Target, a RelE/ParE family toxin of a type II toxin-antitoxin system from a Flavobacteriales bacterium: MTLEVSTSARQRLLGIWKRIRDGSSVERAEKVEERLLLRANELLAEPLKGPPEPHLAELNEGHRFLLLGRYKIIYRIIGEVIHITDFFDTKQHPSRMRG

Starting binder, a nanobody (VHH): QVQLQESGGGLVQAGGSLRLSCAASGRTIIFYTMGWFRQAPGKEREFVAAVRWLFGNTYYADSVKGRFTISRDNAKNTVFLQMNSLKPEDTAVYYCAGTTTVSRRFPPEEYDYWGKGTQVTVSS

In silico complex, binder last:
């Protein structure tokens, strides 16, 4: 199994990082970044760990999620590859979630 | 079971260039930071350069600034070190390293994954 993060998911995580930096500190932003990456890396051992993501169900593409605090890591599995499609802040409207 | 593998080392004359590569094999995890360290005979392993996964921010030891460039291909989980204007003082075994935890990005004890090293020799 390989874990891959889309360009859009990386940009979403970068946005989260910048928001935390500006609202708190670089140290806090780095800690949240670390926790999200460690959480995502868990999928290499347990790819089906996250339940189906209901806000993306109509796409019928098998999206799943992991929770970390207020954030969702959105992913799907294609063959031997786990694709992270979003790092979603649940304070935002679900229509902004990316598949 | 993650193994880092360096390539691209060799012998080069002073003023020359080399490009080192480092790729992960086995299970592919996302490293928070990947970097390069070097160790000359009789010396401690020293930091050379690092690059973060998220921002692509780069960091360099003062001794290599302006001469070396680190870059990262996140799609292939590969890190590179372009070494220009090489000096005999750059002669060392170069090690690729990676970490999945936040800490100080430069001390070698903050890196959990290491390659076996590749020799770079710069002759006068």
């Amino acid at each position: 199994m390989t874990l891959e993060v889309s360009t859009s998911a990386r940009q979403r995580l970068l946005g989260i990082w910048k928001r935390i930096r500006d609202g708190s500190s670089v140290e806090r932003a780095e800690k949240v970044e670390e926790r999200l990456l460690l959480r995502a890396n868990e999928l290499l051992a347990e790819p089906l760990k996250g339940p189906p993501e209901p806000h993306l169900a109509e796409l019928n593409e098998g999206h799943r999620f992991l929770l970390l605090g207020r954030y969702k890591i959105i992913y799907r599995i294609i063959g031997e590859v786990i694709h992270i499609t979003d790092f979603f802040d649940t304070k935002q409207h679900p229509s902004r979630m990316r598949g | 079971q993650v193994q880092l593998q360096e390539s691209g080392g060799g012998l080069v004359q002073a003023g020359g260039s080399l490009r080192l590569s480092c790729a992960a094999s086995g299970r592919t995890i996302i490293f928070y930071t990947m970097g390069w360290f070097r160790q000359a005979p009789g010396k401690e392993r020293e930091f050379v350069a690092a690059v973060r996964w998220l921002f692509g921010n780069t960091y360099y030891a003062d001794s290599v600034k302006g001469r070396f460039t680190i870059s990262r291909d996140n799609a292939k989980n590969t890190v590179f070190l372009q070494m220009n204007s090489l000096k005999p003082e750059d002669t060392a075994v170069y090690y690729c390293a990676g970490t999945t935890t936040v800490s100080r990005r430069f001390p070698p004890e903050e890196y959990d994954y290491w390659g076996k090293g590749t020799q770079v020799t710069v002759s006068s």

The site is mostly helical. It includes target L13, L14 and W17, an acidic stretch (E27, E30, E33, E34), and a largely nonpolar surface formed by L37, L38, N41, L44 and strand residues L3 and V5. Nanobody numbering is sequential along the chain.

All structures and binding changes here come from computational modelling rather than measurement. Each mutant is made from, and compared with, the best design so far, called the reference.

## V102A

The V102A mutant looks like a much better predicted binder than the starting design. In CDR3, alanine keeps valine's packing on target E30 and E34 and the backbone hydrogen bond to E34. Elsewhere, binder R104 gains a salt bridge with target E30, and binder I29 meets target N41. The smaller side chain may let the loop settle closer. This mutant becomes the reference.

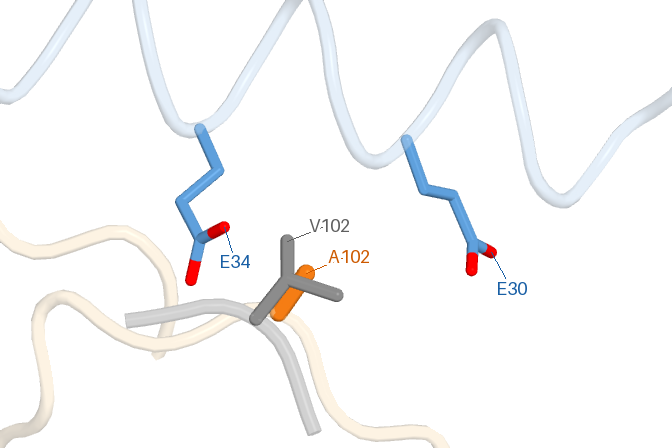
V102A beside target E30 and E34, with the old side chain gray, the new one orange and target residues blue. These views use one predicted model apiece and draw its polar contacts as dashes; the text follows the consensus of the predictions, so the two can differ.

## Y32A

The predicted consequence of Y32A is preserved binding. This CDR1 tyrosine hydrogen-bonds to target E33 and packs against E33 and E34, whereas alanine only grazes E33 and L37. Binder A102 picks up contact with target E33. The ring appears dispensable, but the reference stays.

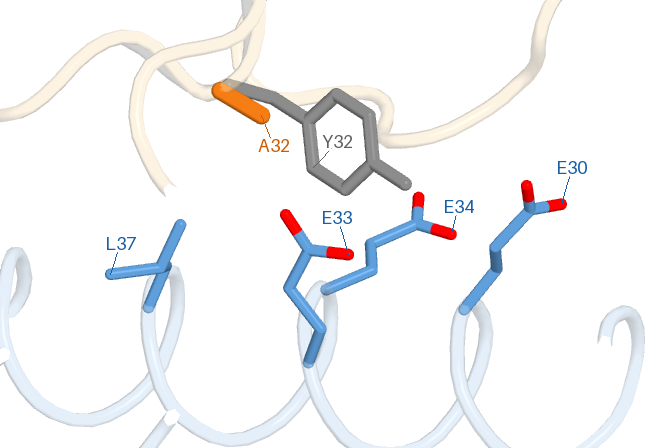
Y32A with target E30, E33, E34 and L37.

## L54S+T100D+T101N

Consider L54S+T100D+T101N, which is predicted to worsen binding greatly. The model cannot place this mutant reliably. In the reference, L54 in CDR2 lies against target L13, L14, W17 and E33, while in CDR3 T100 rests on target L38 and T101 brushes E34. Serine plausibly gives up nonpolar packing, and aspartate brings charge beside a leucine, but their effects cannot be separated.

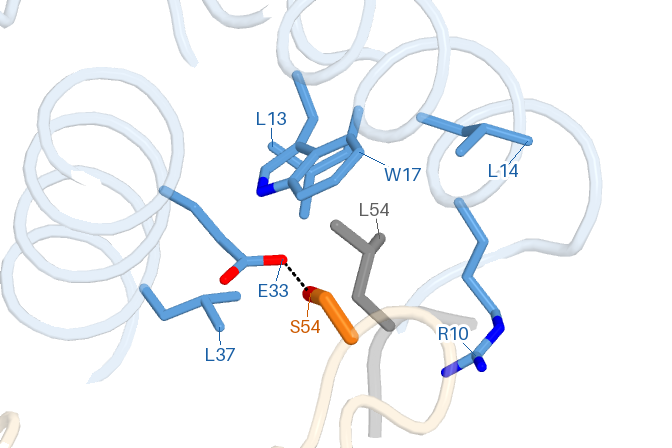
L54S with target R10, L13, L14, W17, E33 and L37.

## I30V+R52L+R104L

For I30V+R52L+R104L, the prediction is a large setback, with no dependable pose. Valine shortens binder I30, which packs on target L3, V5 and L37. The leucines remove the charges behind the salt bridges from R52 to target E30 and E33 and from R104 to E30. Any of these changes could contribute.

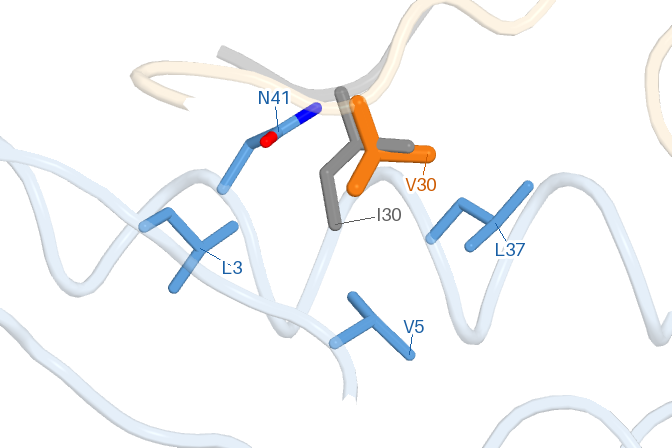
I30V with target L3, V5, L37 and N41.

## R27G+I30V+R52Y

Modelled with the target, R27G+I30V+R52Y is seemingly a far weaker binder, and its placement is uncertain. Binder R27 only skims target M1, L44 and A45 in the reference. Shortening I30 and removing the R52 charge are therefore likelier causes, though neither is isolated.

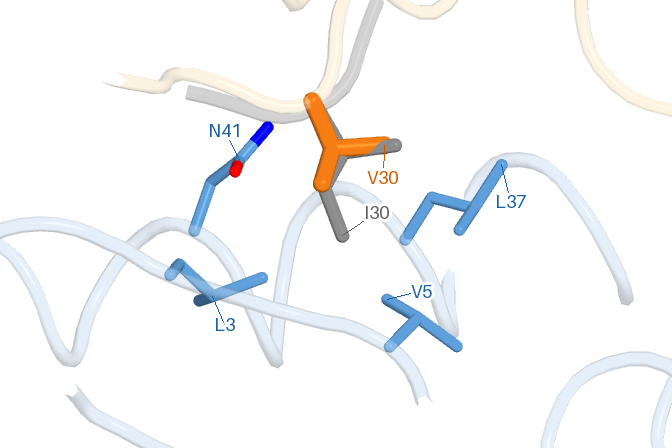
I30V beside target L3, V5, L37 and N41.

## T28E+L54E+R104Y

T28E+L54E+R104Y looks like a big step backward in the model, which finds no convincing complex. Binder T28 has only glancing contacts, and R104 pairs with target E30. Glutamate at 54 would put a negative charge against target L13, L14 and W17 and near E33, a plausible but unproven source of trouble.

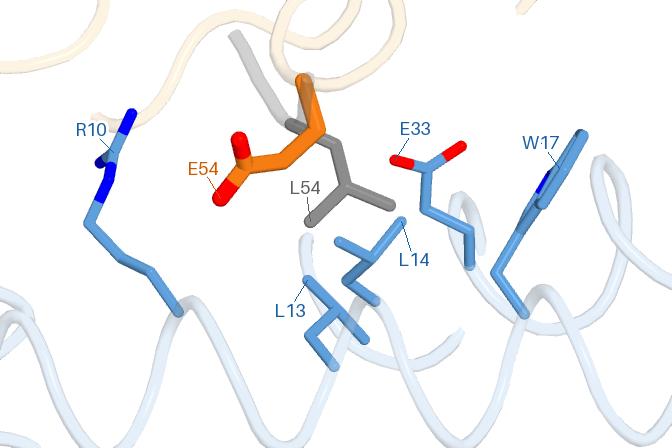
L54E with target R10, L13, L14, W17 and E33.

## R27L+Y32T+L54I

The R27L+Y32T+L54I mutant looks like a worse predicted binder than the reference. Binder L27 packs on target L44, and T32 meets target E34 and L37 but lacks tyrosine's hydrogen bond to E33. I54 keeps leucine's nonpolar partners, while its backbone hydrogen bond moves from target R10 to E33. Packing remains extensive, so the contacts offer no clear explanation.

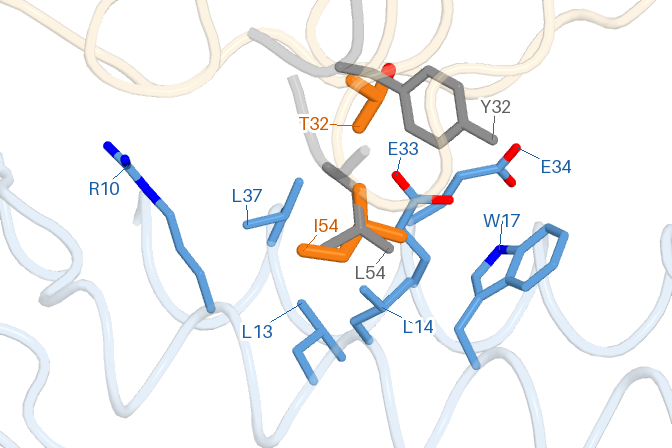
L54I and Y32T with target R10, L13, L14, W17, E33, E34 and L37.

## T28I+N57G+R104G

The predicted consequence of T28I+N57G+R104G is greatly weakened binding. Binder I28 packs on target T2, and position 57 makes no lasting contact before or after. G104 loses the salt bridge to target E30, but binder R105 takes it over. Added glycines may loosen the loops, though the contacts leave the cause open.

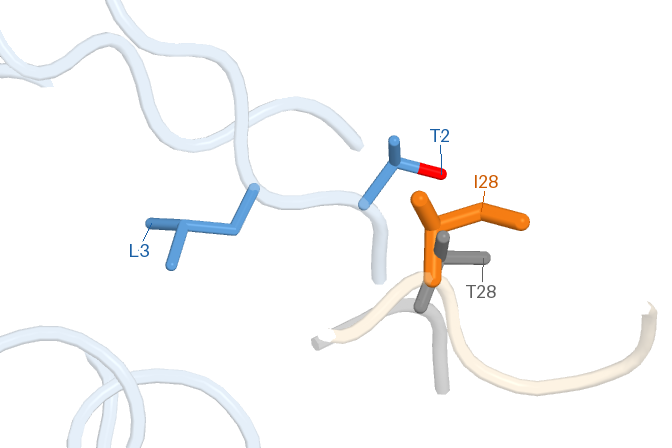
T28I with target T2 and L3.

## Y32H

Consider Y32H, which is expected to leave binding about the same. Histidine keeps the hydrogen bond to target E33 and packs on L37 in place of E34. Binder A102 also loses its hold on target E34, at no evident net cost. The reference is unchanged.

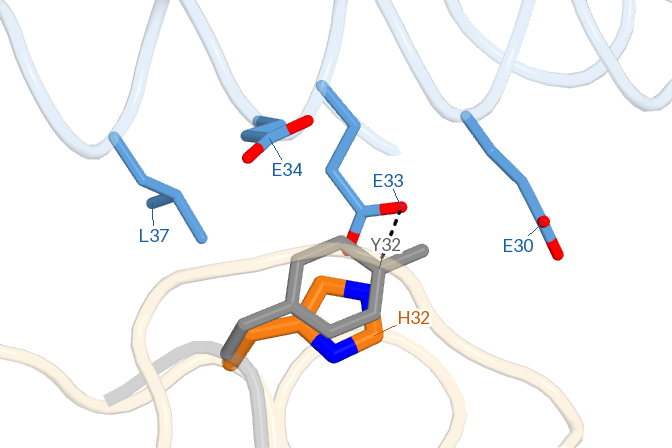
Y32H with target E30, E33, E34 and L37.

## T100S

For T100S, the prediction is a major setback. Threonine packs on target L38, while serine makes only faint contact with L38 and N41. The substitution removes just a methyl group, suggesting that this small nonpolar contact, or the loop shape that a branched side chain supports, matters considerably.

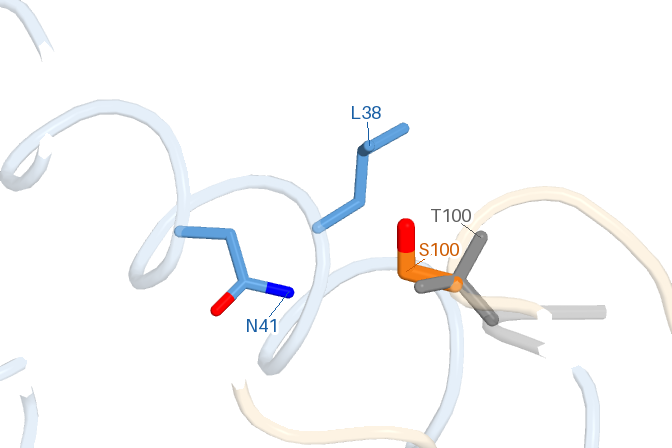
T100S with target L38 and N41.

## Y32W

Modelled in the complex, Y32W is seemingly a much weaker binder. Tryptophan packs on target L37 and gives up tyrosine's contacts with E33 and E34. Alanine also lacks the hydrogen bond to E33 and is tolerated, so the bulk of the indole is the likelier problem.

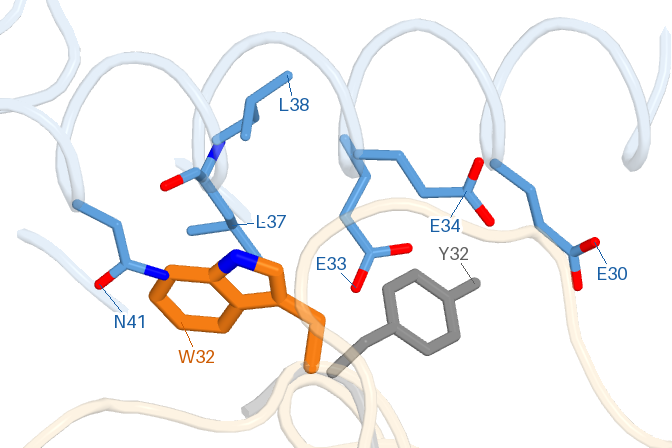
Y32W with target E30, E33, E34, L37, L38 and N41.

## I30P

I30P looks like a large step backward in predicted binding. Isoleucine packs on target L3, V5 and L37 and makes a backbone hydrogen bond to N41, whereas proline holds no stable contact. Proline has no amide hydrogen and restricts the backbone, so it may disturb CDR1 as well as remove packing. A new salt bridge from binder R104 to target E27 does not compensate.

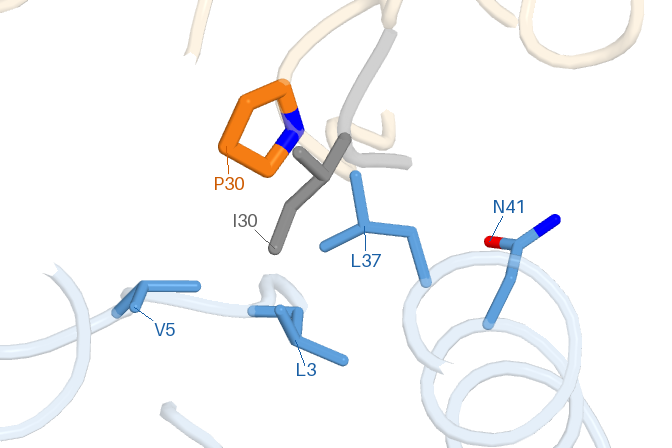
I30P with target L3, V5, L37 and N41.

## N57G+T101K+P107R

The N57G+T101K+P107R mutant looks like a better predicted binder than the reference. Binder positions 57 and 107 make no persistent contact, and K101 brushes target E34 just as threonine does. The contacts do not explain the gain, although extra positive charge in CDR3 may suit the acidic helix. All three substitutions enter the reference.

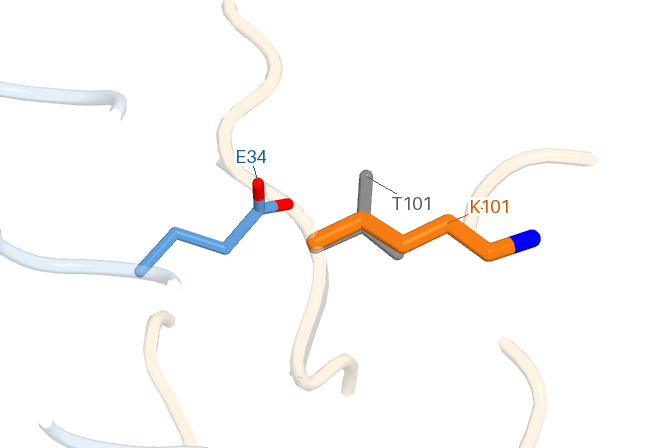
T101K beside target E34.

## T28L+I29K+I30D

The predicted consequence of T28L+I29K+I30D is much weaker binding, with no reliable docking. Binder T28 is peripheral, but I29 packs on target N41 and L44, and I30 on L3, V5 and L37. Burying charges against this mostly nonpolar surface is probably costly.

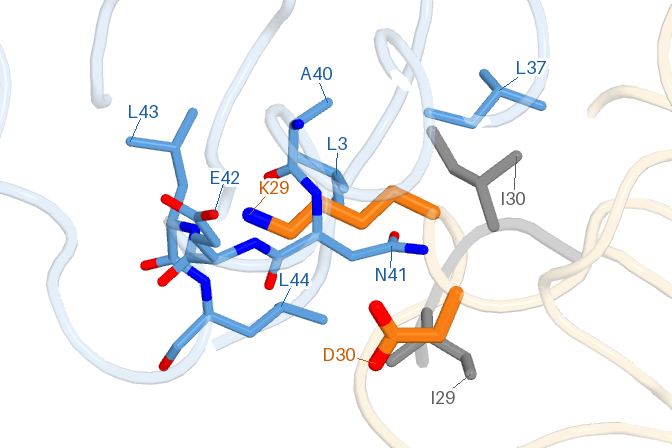
I30D and I29K laid onto the earlier design's pose, with target L3, L37, A40, N41, E42, L43 and L44.

## T28L+F31L+Y32A

Consider T28L+F31L+Y32A, which is predicted to improve binding. Binder L28 grazes target L44, position 31 stays without steady contact, and A32 only skims target E33 and L37. Binder K101 now packs on target E34 and A102 on E33. Meanwhile, binder I30 loses target V5, W53 loses L13, and A102 loses its hydrogen bond to E34.

Y32A alone is neutral on an earlier reference, so the gain may come from the leucines or from the combination. This mutant becomes the reference.

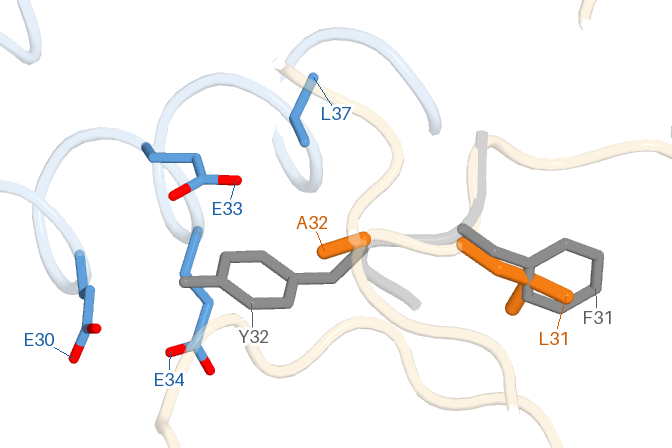
Y32A and F31L with target E30, E33, E34 and L37.

## I30H

For I30H, the prediction is a large setback. Histidine keeps the backbone hydrogen bond to target N41 but loses the packing on L3 and L37, and binder R104 loses its salt bridge with target E30. As with proline, the result suggests that isoleucine's nonpolar fit matters, and here the backbone bond alone is not enough.

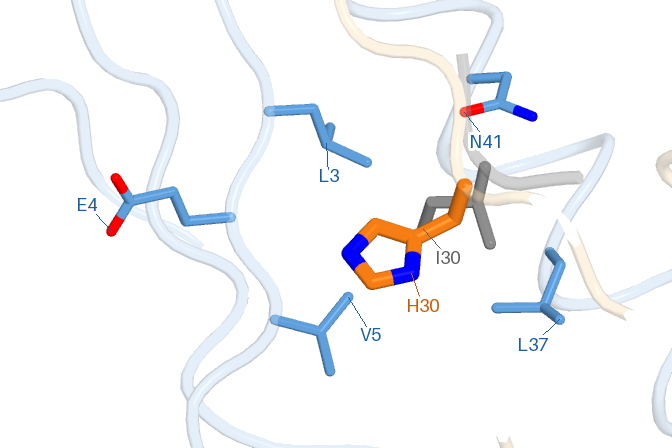
I30H with target L3, E4, V5, L37 and N41.

## R104Y

Modelled with the target, R104Y is seemingly no different as a binder. Arginine forms salt bridges with target E27 and E30, while tyrosine makes no sustained contact. These bridges appear dispensable in this background, which cautions against blaming their loss for the earlier combined mutants. The reference keeps R104.

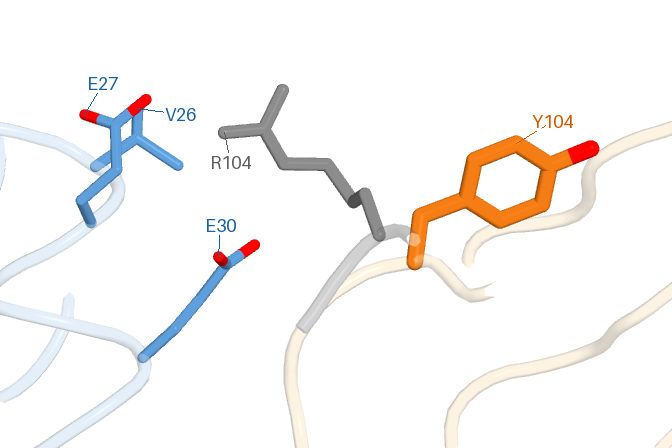
R104Y with target V26, E27 and E30.

## Final design

The best design is T28L+F31L+Y32A+N57G+T101K+V102A+P107R. It has a confidently modelled interface and is predicted to bind far better than the start.

Final sequence: QVQLQESGGGLVQAGGSLRLSCAASGRLIILATMGWFRQAPGKEREFVAAVRWLFGGTYYADSVKGRFTISRDNAKNTVFLQMNSLKPEDTAVYYCAGTTKASRRFRPEEYDYWGKGTQVTVSS

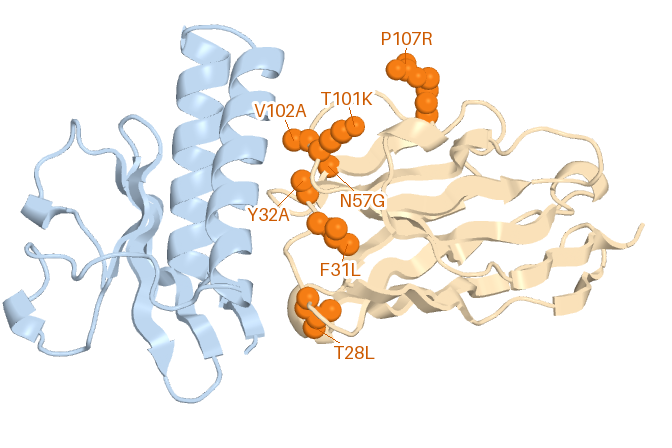
The whole final complex, with the target pale blue, the binder pale orange and side chains that differ from the start as orange spheres.

## What the target wants

The predictions favor nonpolar packing across the site. The clearest cases are binder I30 against target L3 and L37, and T100 against L38. Binder I29 covers target N41 and L44, W53 meets V5, R10 and L37, and L54 and F55 share L14 and W17. The support for I29 and L54 comes from combined mutants, and that for W53 and F55 from contacts alone.

At the acidic helix, the model prefers alanine to valine at binder position 102. It also favors designs that keep R52 paired with target E30 and E33, though that arginine is never changed alone. Added positive charge in CDR3 may help, but the R104 salt bridges seem optional. Position 32 accepts alanine, histidine or tyrosine.

The substitutions to avoid, by these predictions, are proline or histidine at 30, serine at 100 and tryptophan at 32. With less certainty, the same goes for charged residues at 29 and 30 and polar or acidic residues at 54.